Engineer: A glutamate juts from a helix, beside a hydrophobic patch and an exposed strand edge. That is the site on our target, a large polyvalent protein associated domain-containing protein from Clostridium.

The target sequence is: MKIRLCYRVEKEAGWGEDEHGNPTEVYSCVKLDCKTYNIPKQEYKELVEAGKKLTAVSFNIDEDLVTPITLNEYLDNMEEEQ

The starting nanobody is: QVQLVESGGGLVQAGGSLRLSCAASRSGVIFLYVGWYRQAPGKQRELVADIVGPRNTDYADSVKGRFTIARDNAKNTAYLQMNSLKPEDTAVYYCNALVQQGELWYLWGQGTQVTVSS

The two are predicted to dock like this:
């Protein structure tokens, strides 16, 4: 089963900027494979925290600047590049 | 298919040491995240220690200064060094990992029993 853990990297992390150079949020997903179809609530919370730490390391930032979000929020902020 | 296999558990007297290993069943695996969890009878599973990246470690307060987590991607293995063991450390210990082998896999080991006698 495929799982997508989605995160917002807060603008204070300095990874995103608009066309004027102003800081913006960046959105990221961790895509992973799981051998089961059901993950208990507590295990899912632990997995979300693991993914948050992994994302923080990948961006070289404090994990407090990484916020778990829903897939819908992630998709609402995705744009296709030209 | 990659699997995690824990080893190194057993019976030890209080004050003793054990080193737990979590080995990937295949070579060419990268541990991106490793967490060691433990569960004592009648208790909820708890995170003991985790590591992400080369230096980002975290420990439960109850094990700080006594336990050390490490990973060795060249050997496809993660470790939990447990020193100054106490009877309250008695539990089944589980390795949990996000491993990359082509795709990123979310995996649990089967667990290894640690019993600390007084």

How do they meet?

Analyst: Every structure and outcome here is a computed prediction, with no experiment behind it. Numbering is sequential along each chain and follows no antibody scheme.

In the binder's CDR3, L104 and Y106 make backbone hydrogen bonds with target D33 on the strand. Binder Y106 and framework W108 both hydrogen bond to that helix glutamate, E43. Further along the helix, binder R45 forms a salt bridge with target E46, and binder D50 with target K53.

Engineer: The first design changes D to I at position 50, in CDR2. What happens?

Analyst: That is expected to hurt badly. The aspartate pairs with target K53, and with isoleucine there is no reliable placement of the binder. The lysine probably needs its opposite charge. The start remains the working design.

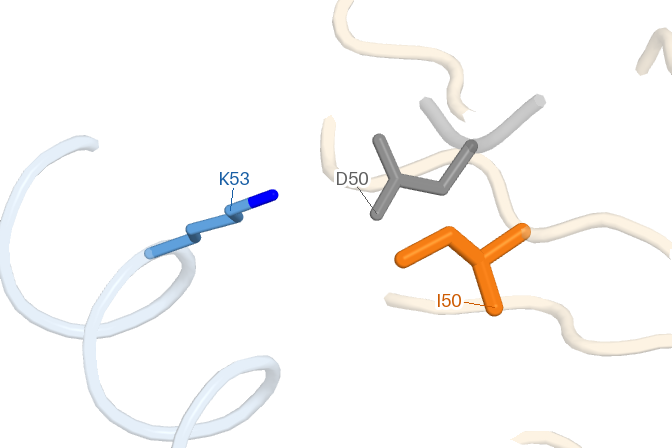
D to I at position 50 near target K53, with the old side chain gray, the new one orange and target residues blue. These views use one predicted model apiece and draw its polar contacts as dashes; only those that persist from model to model count as bonds in the text.

Engineer: What about V to T at position 29 with L to I at position 104?

Analyst: Together they are expected to help greatly, and this becomes the working design. Position 29, in CDR1, has no lasting contact either way. I104 keeps the leucine's packing on target L32 and backbone bond to D33, while binder L98 gains contact with target A50. A beta-branched residue may suit the strand pairing, but neither mutation can be credited alone.

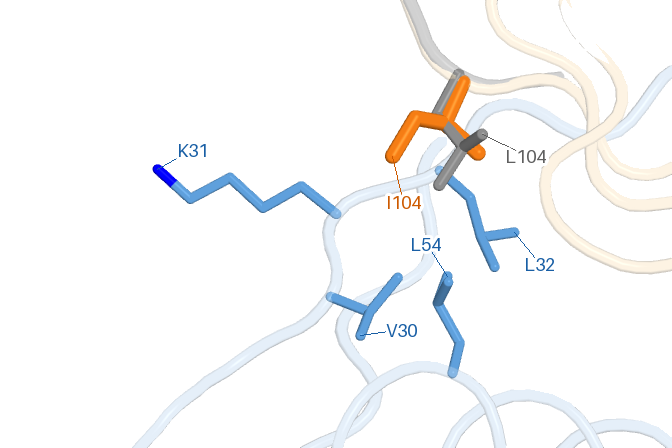
L to I at position 104, with target V30, K31, L32 and L54.

Engineer: And N to T at position 56 with Y to Q at position 106?

Analyst: The pair is expected to hurt severely. In the working design, N56 rests on target V57, while Y106 lies against target C34, I39, E43 and L47. The variant has no convincing bound arrangement. Losing so well-connected a ring is a plausible cause, though the mutations are not separated.

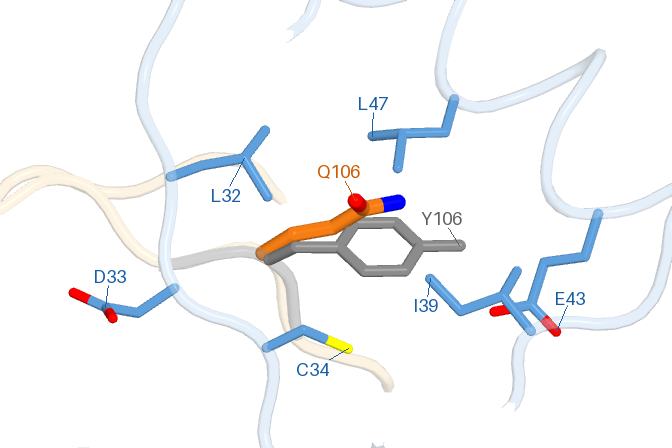
Y to Q at position 106, overlaid on the earlier pose, with target C34, I39, E43 and L47.

Engineer: How about D to Q at position 50 and W to Y at position 105?

Analyst: This too is expected to hurt badly. D50 bridges to target K53 and W105 lies on target D33, but the variant's placement is too uncertain to assign contacts. Glutamine is polar yet uncharged, so the result fits a need for charge at 50, although the smaller ring at 105 could contribute.

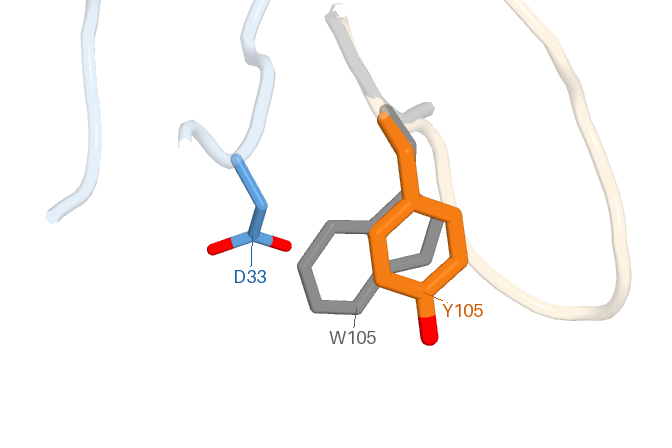
W to Y at position 105, overlaid on the earlier pose, beside target D33.

Engineer: Take E to K at position 103 and L to E at position 107.

Analyst: They are expected to hurt. E103 has a salt bridge with target K2, whereas K103 puts two positive charges together. E107 trades leucine's packing on target K35 for a salt bridge, and binder L98 loses target A50. The new ion pair apparently fails to offset the repulsion and lost packing.

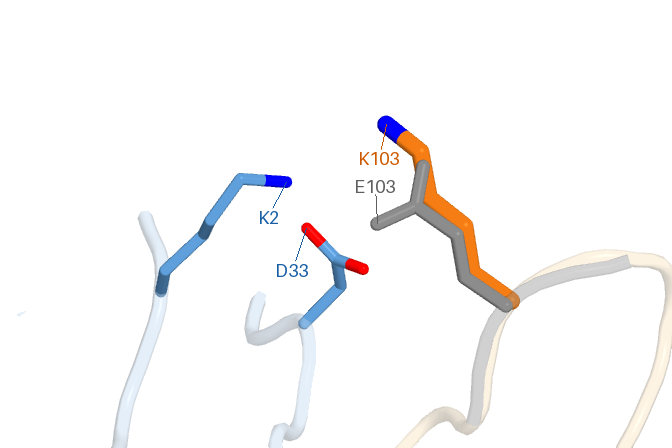
E to K at position 103, with target K2 and D33.

Engineer: What of L to I at position 98 with G to E at position 102?

Analyst: These are expected to help, and both join the working design. In CDR3, position 98 shifts from target A50 to target L32 and L54, and binder Y106 also reaches target L32. E102 finds no steady partner. A closer fit among the leucines is a reasonable explanation, but E102 may play a part.

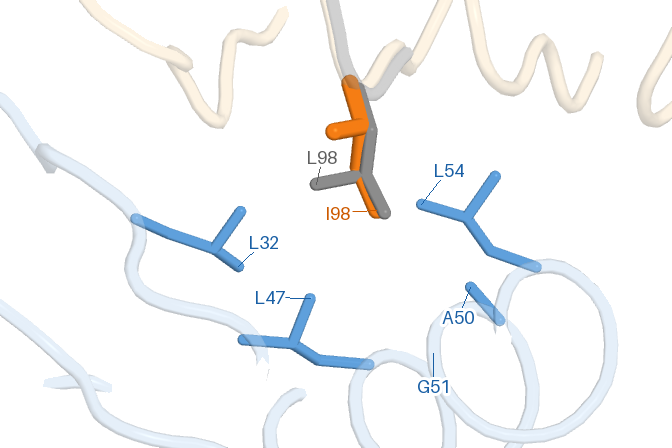
L to I at position 98, among target L32, L47, A50 and L54.

Engineer: And E to T at position 103 alone?

Analyst: It is expected to help, so the working design takes it. By now E103 shows no salt bridge to target K2 and simply sits near the like-charged target D33. Threonine hydrogen bonds to that aspartate, and binder W105 gains packing on target C34. Exchanging repulsion for a hydrogen bond likely explains the gain, and a neutral side chain also avoids repelling K2.

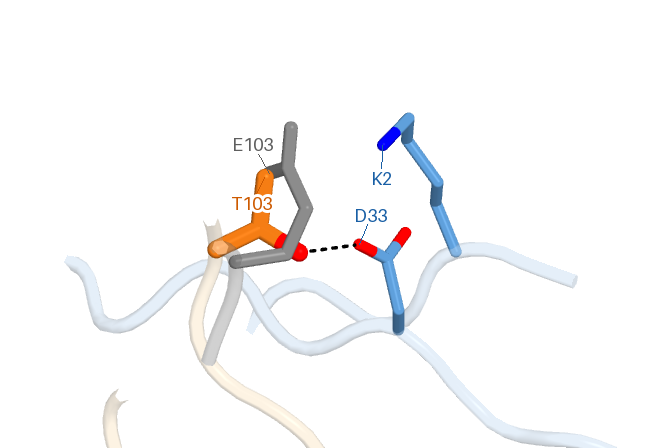
E to T at position 103, with target K2 and D33.

Engineer: What does Y to F at position 106 do?

Analyst: It is expected to hurt a great deal. Phenylalanine keeps the backbone bond to target D33 and packs on C34, E43 and L47, but loses target L32, I39 and the hydrogen bond to E43. Binder Q1 also leaves target K35. Only a hydroxyl is removed, which suggests that its bond to E43 helps seat the ring.

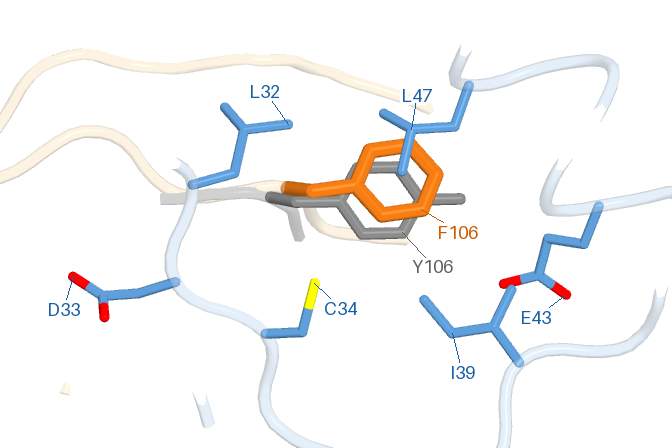
Y to F at position 106, with target C34, I39, E43 and L47.

Engineer: And Y to R at position 106?

Analyst: Arginine is also expected to hurt heavily. It forms a salt bridge with target E43 and touches C34 and L47, but gives up tyrosine's packing on target L32, I39 and E43. Binder W108 stops packing on E43 too. Charge pairing seems a poor substitute for the ring's fit.

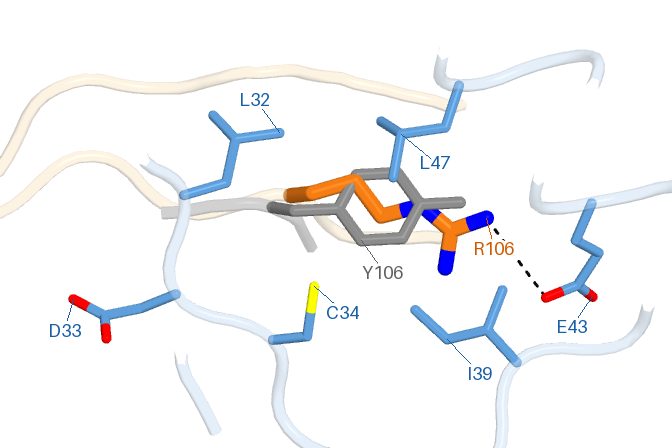
Y to R at position 106, with target C34, I39, E43 and L47.

Engineer: Next is Q to E at position 100 with E to G at position 102.

Analyst: Little change is expected, and the working design stands. Neither CDR3 position holds a target contact before or after, though binder W105 loses target C34. Restoring glycine at no clear cost hints that I98 drives the earlier gain, with the mutation at 100 leaving some doubt.

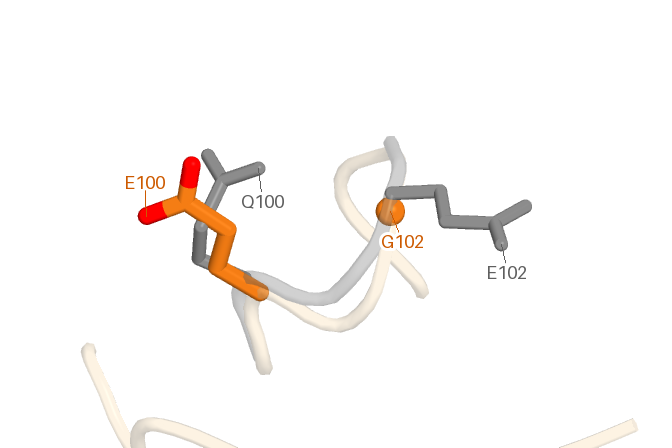
Q to E at position 100 and E to G at position 102, with no target residue close enough to draw.

Engineer: What about I to V at position 98?

Analyst: That is expected to hurt. Isoleucine lightly brushes target L32, L47, A50 and L54, while valine packs only on L54. In CDR1, binder L32 loses target L54 as binder Y33 gains it. Valine may be too short to span this hydrophobic patch.

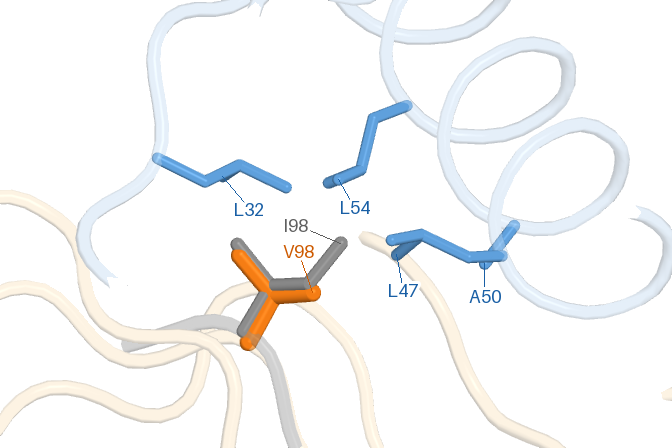
I to V at position 98, among target L32, L47, A50 and L54.

Engineer: And T to I at position 57?

Analyst: The expected effect is neutral, so it is not kept. Neither side chain at this CDR2 position steadily engages the target.

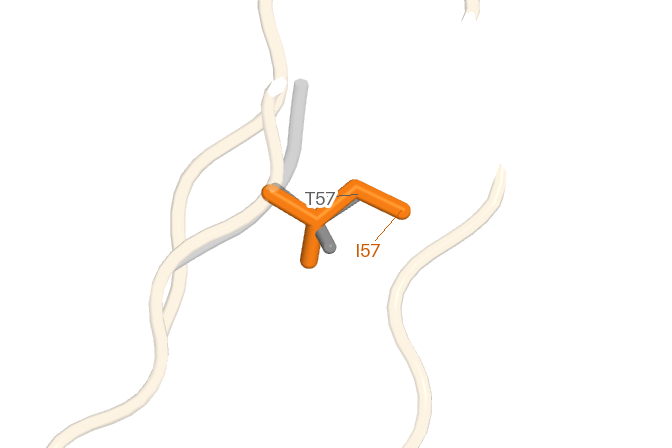
T to I at position 57, with no target residue close enough to draw.

Engineer: Consider G to Y at position 53 with W to R at position 105.

Analyst: That combination is expected to hurt sharply. Position 53 only grazes target V57 in either form. W105 covers target D33, C34 and K35, whereas arginine hardly reaches D33. Binder Q1 and V2 lose target K35, and binder Y33 replaces binder L32 on target L54. The broad indole probably steadies the strand contacts, though the tyrosine may share the blame.

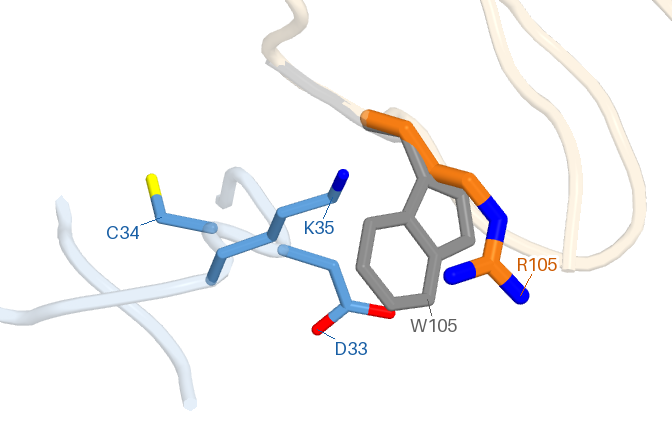
W to R at position 105, against target D33, C34 and K35.

Engineer: How does N to H at position 56 fare?

Analyst: It is expected to make no real difference. Histidine packs on target V57, which asparagine only skims, but this extra CDR2 contact brings no evident benefit. The working design keeps N56.

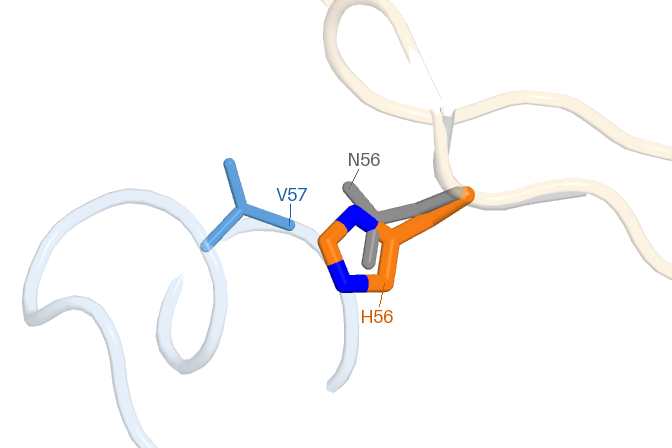
N to H at position 56, beside target V57.

Engineer: And G to T at position 53 with T to I at position 57?

Analyst: These are expected to leave things about level, and neither is carried forward. T53 settles against target V57 more fully than glycine, while position 57 stays out of contact. Again, more packing on V57 seems to add little.

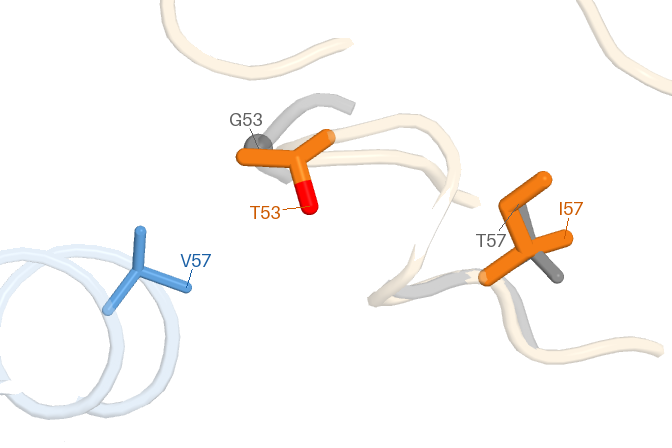
G to T at position 53 and T to I at position 57, with target V57.

Engineer: What about the binder's L to W at position 32 with Y to L at position 106?

Analyst: They are expected to hurt greatly. Binder W32 packs on target L54, as the leucine does. L106 retains target L32, L47 and the backbone bond, but loses I39 and both kinds of contact with E43. Binder I98 and T103 gain some packing, while W105 loses target C34. The missing tyrosine is the likelier cause, given the single mutations there.

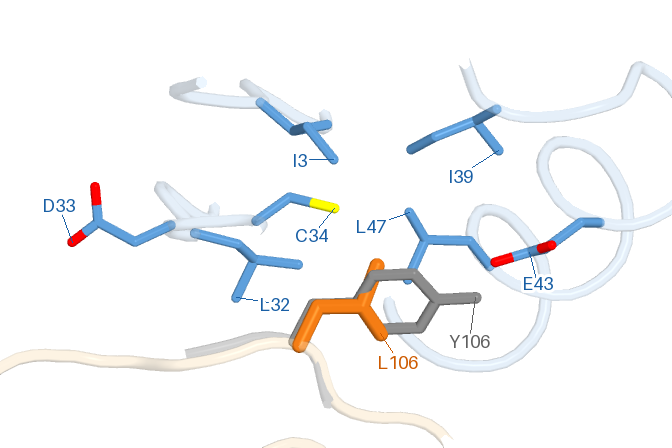
Y to L at position 106, with target L32, I39, E43 and L47.

Engineer: Then I to L at position 104 with Y to N at position 106?

Analyst: This design is expected to hurt. Position 104 keeps the same contacts. N106 holds the backbone bond, but packs only on target L47 and makes no bond to E43. Binder I98 gains packing on target L32 and A50. The contacts do not clearly explain why the penalty is milder than with other replacements of Y106.

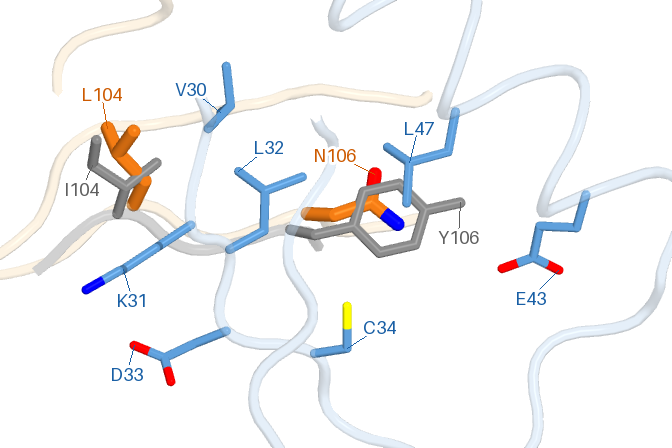
I to L at position 104 and Y to N at position 106, with target L32, D33, E43 and L47.

Engineer: And Y to F at position 106 with L to W at position 107?

Analyst: The two are expected to hurt badly. W107 packs on target K35 like the leucine, and F106 touches target I39 and L47, but neither F106 nor binder W108 hydrogen bonds to E43. Binder Q1 and V2 lose K35. Binder R45 picks up target Q42 and a salt bridge with E43, apparently without making up the loss.

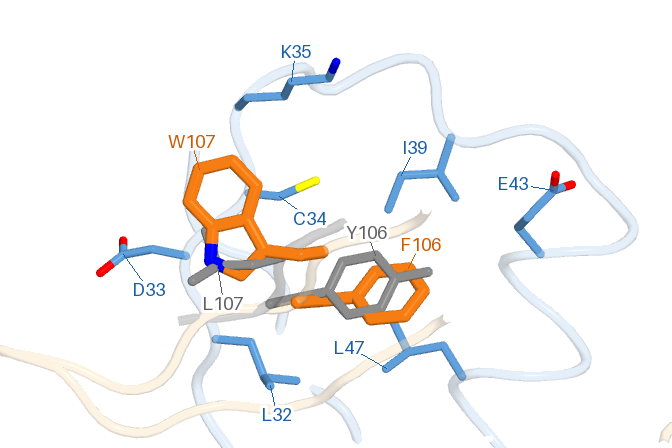
Y to F at position 106 and L to W at position 107, with target K35, I39, E43 and L47.

Engineer: What about V to E at position 52 with G to E at position 53?

Analyst: They are expected to hurt severely. V52 nestles against target K53, L54 and V57, with G53 just reaching V57, and the variant yields no trustworthy complex. Two carboxylates probably suit this largely greasy surface poorly, despite the nearby lysine.

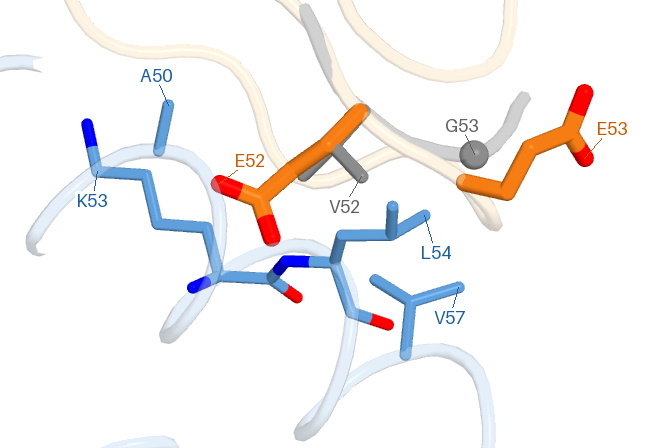
V to E at position 52 and G to E at position 53, overlaid on the earlier pose, with target A50, K53, L54 and V57.

Engineer: Which design comes out best overall?

Analyst: The working design, which is predicted to be far better than the start and has a confidently modelled interface. It carries V to T at position 29, L to I at position 98, G to E at position 102, E to T at position 103 and L to I at position 104.

Its sequence is: QVQLVESGGGLVQAGGSLRLSCAASRSGTIFLYVGWYRQAPGKQRELVADIVGPRNTDYADSVKGRFTIARDNAKNTAYLQMNSLKPEDTAVYYCNAIVQQETIWYLWGQGTQVTVSS

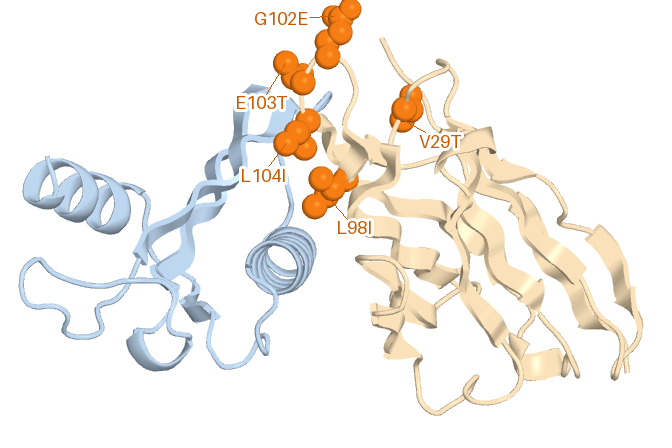
The whole final complex, target pale blue and binder pale orange, with side chains that differ from the start as orange spheres.

Engineer: So what does this target want from a binder?

Analyst: The predictions favor a CDR3 that pairs its backbone with target D33 and puts tyrosine at 106, its ring on the hydrophobic patch and its hydroxyl on target E43. They favor isoleucine at 98 among the target's leucines, and a small, neutral hydrogen bonder at 103. Isoleucine at 104 and tryptophan at 105 also look preferable, though that evidence comes from paired mutations. In CDR2, they favor aspartate at 50 facing target K53 and, less certainly, a compact hydrophobic residue at 52.

They argue against replacing Y106, removing the charge at 50, shortening 98, putting a charge at 103 or placing acids at 52 and 53 together. The mutations at 57 and 100, and extra packing on target V57, appear to change little.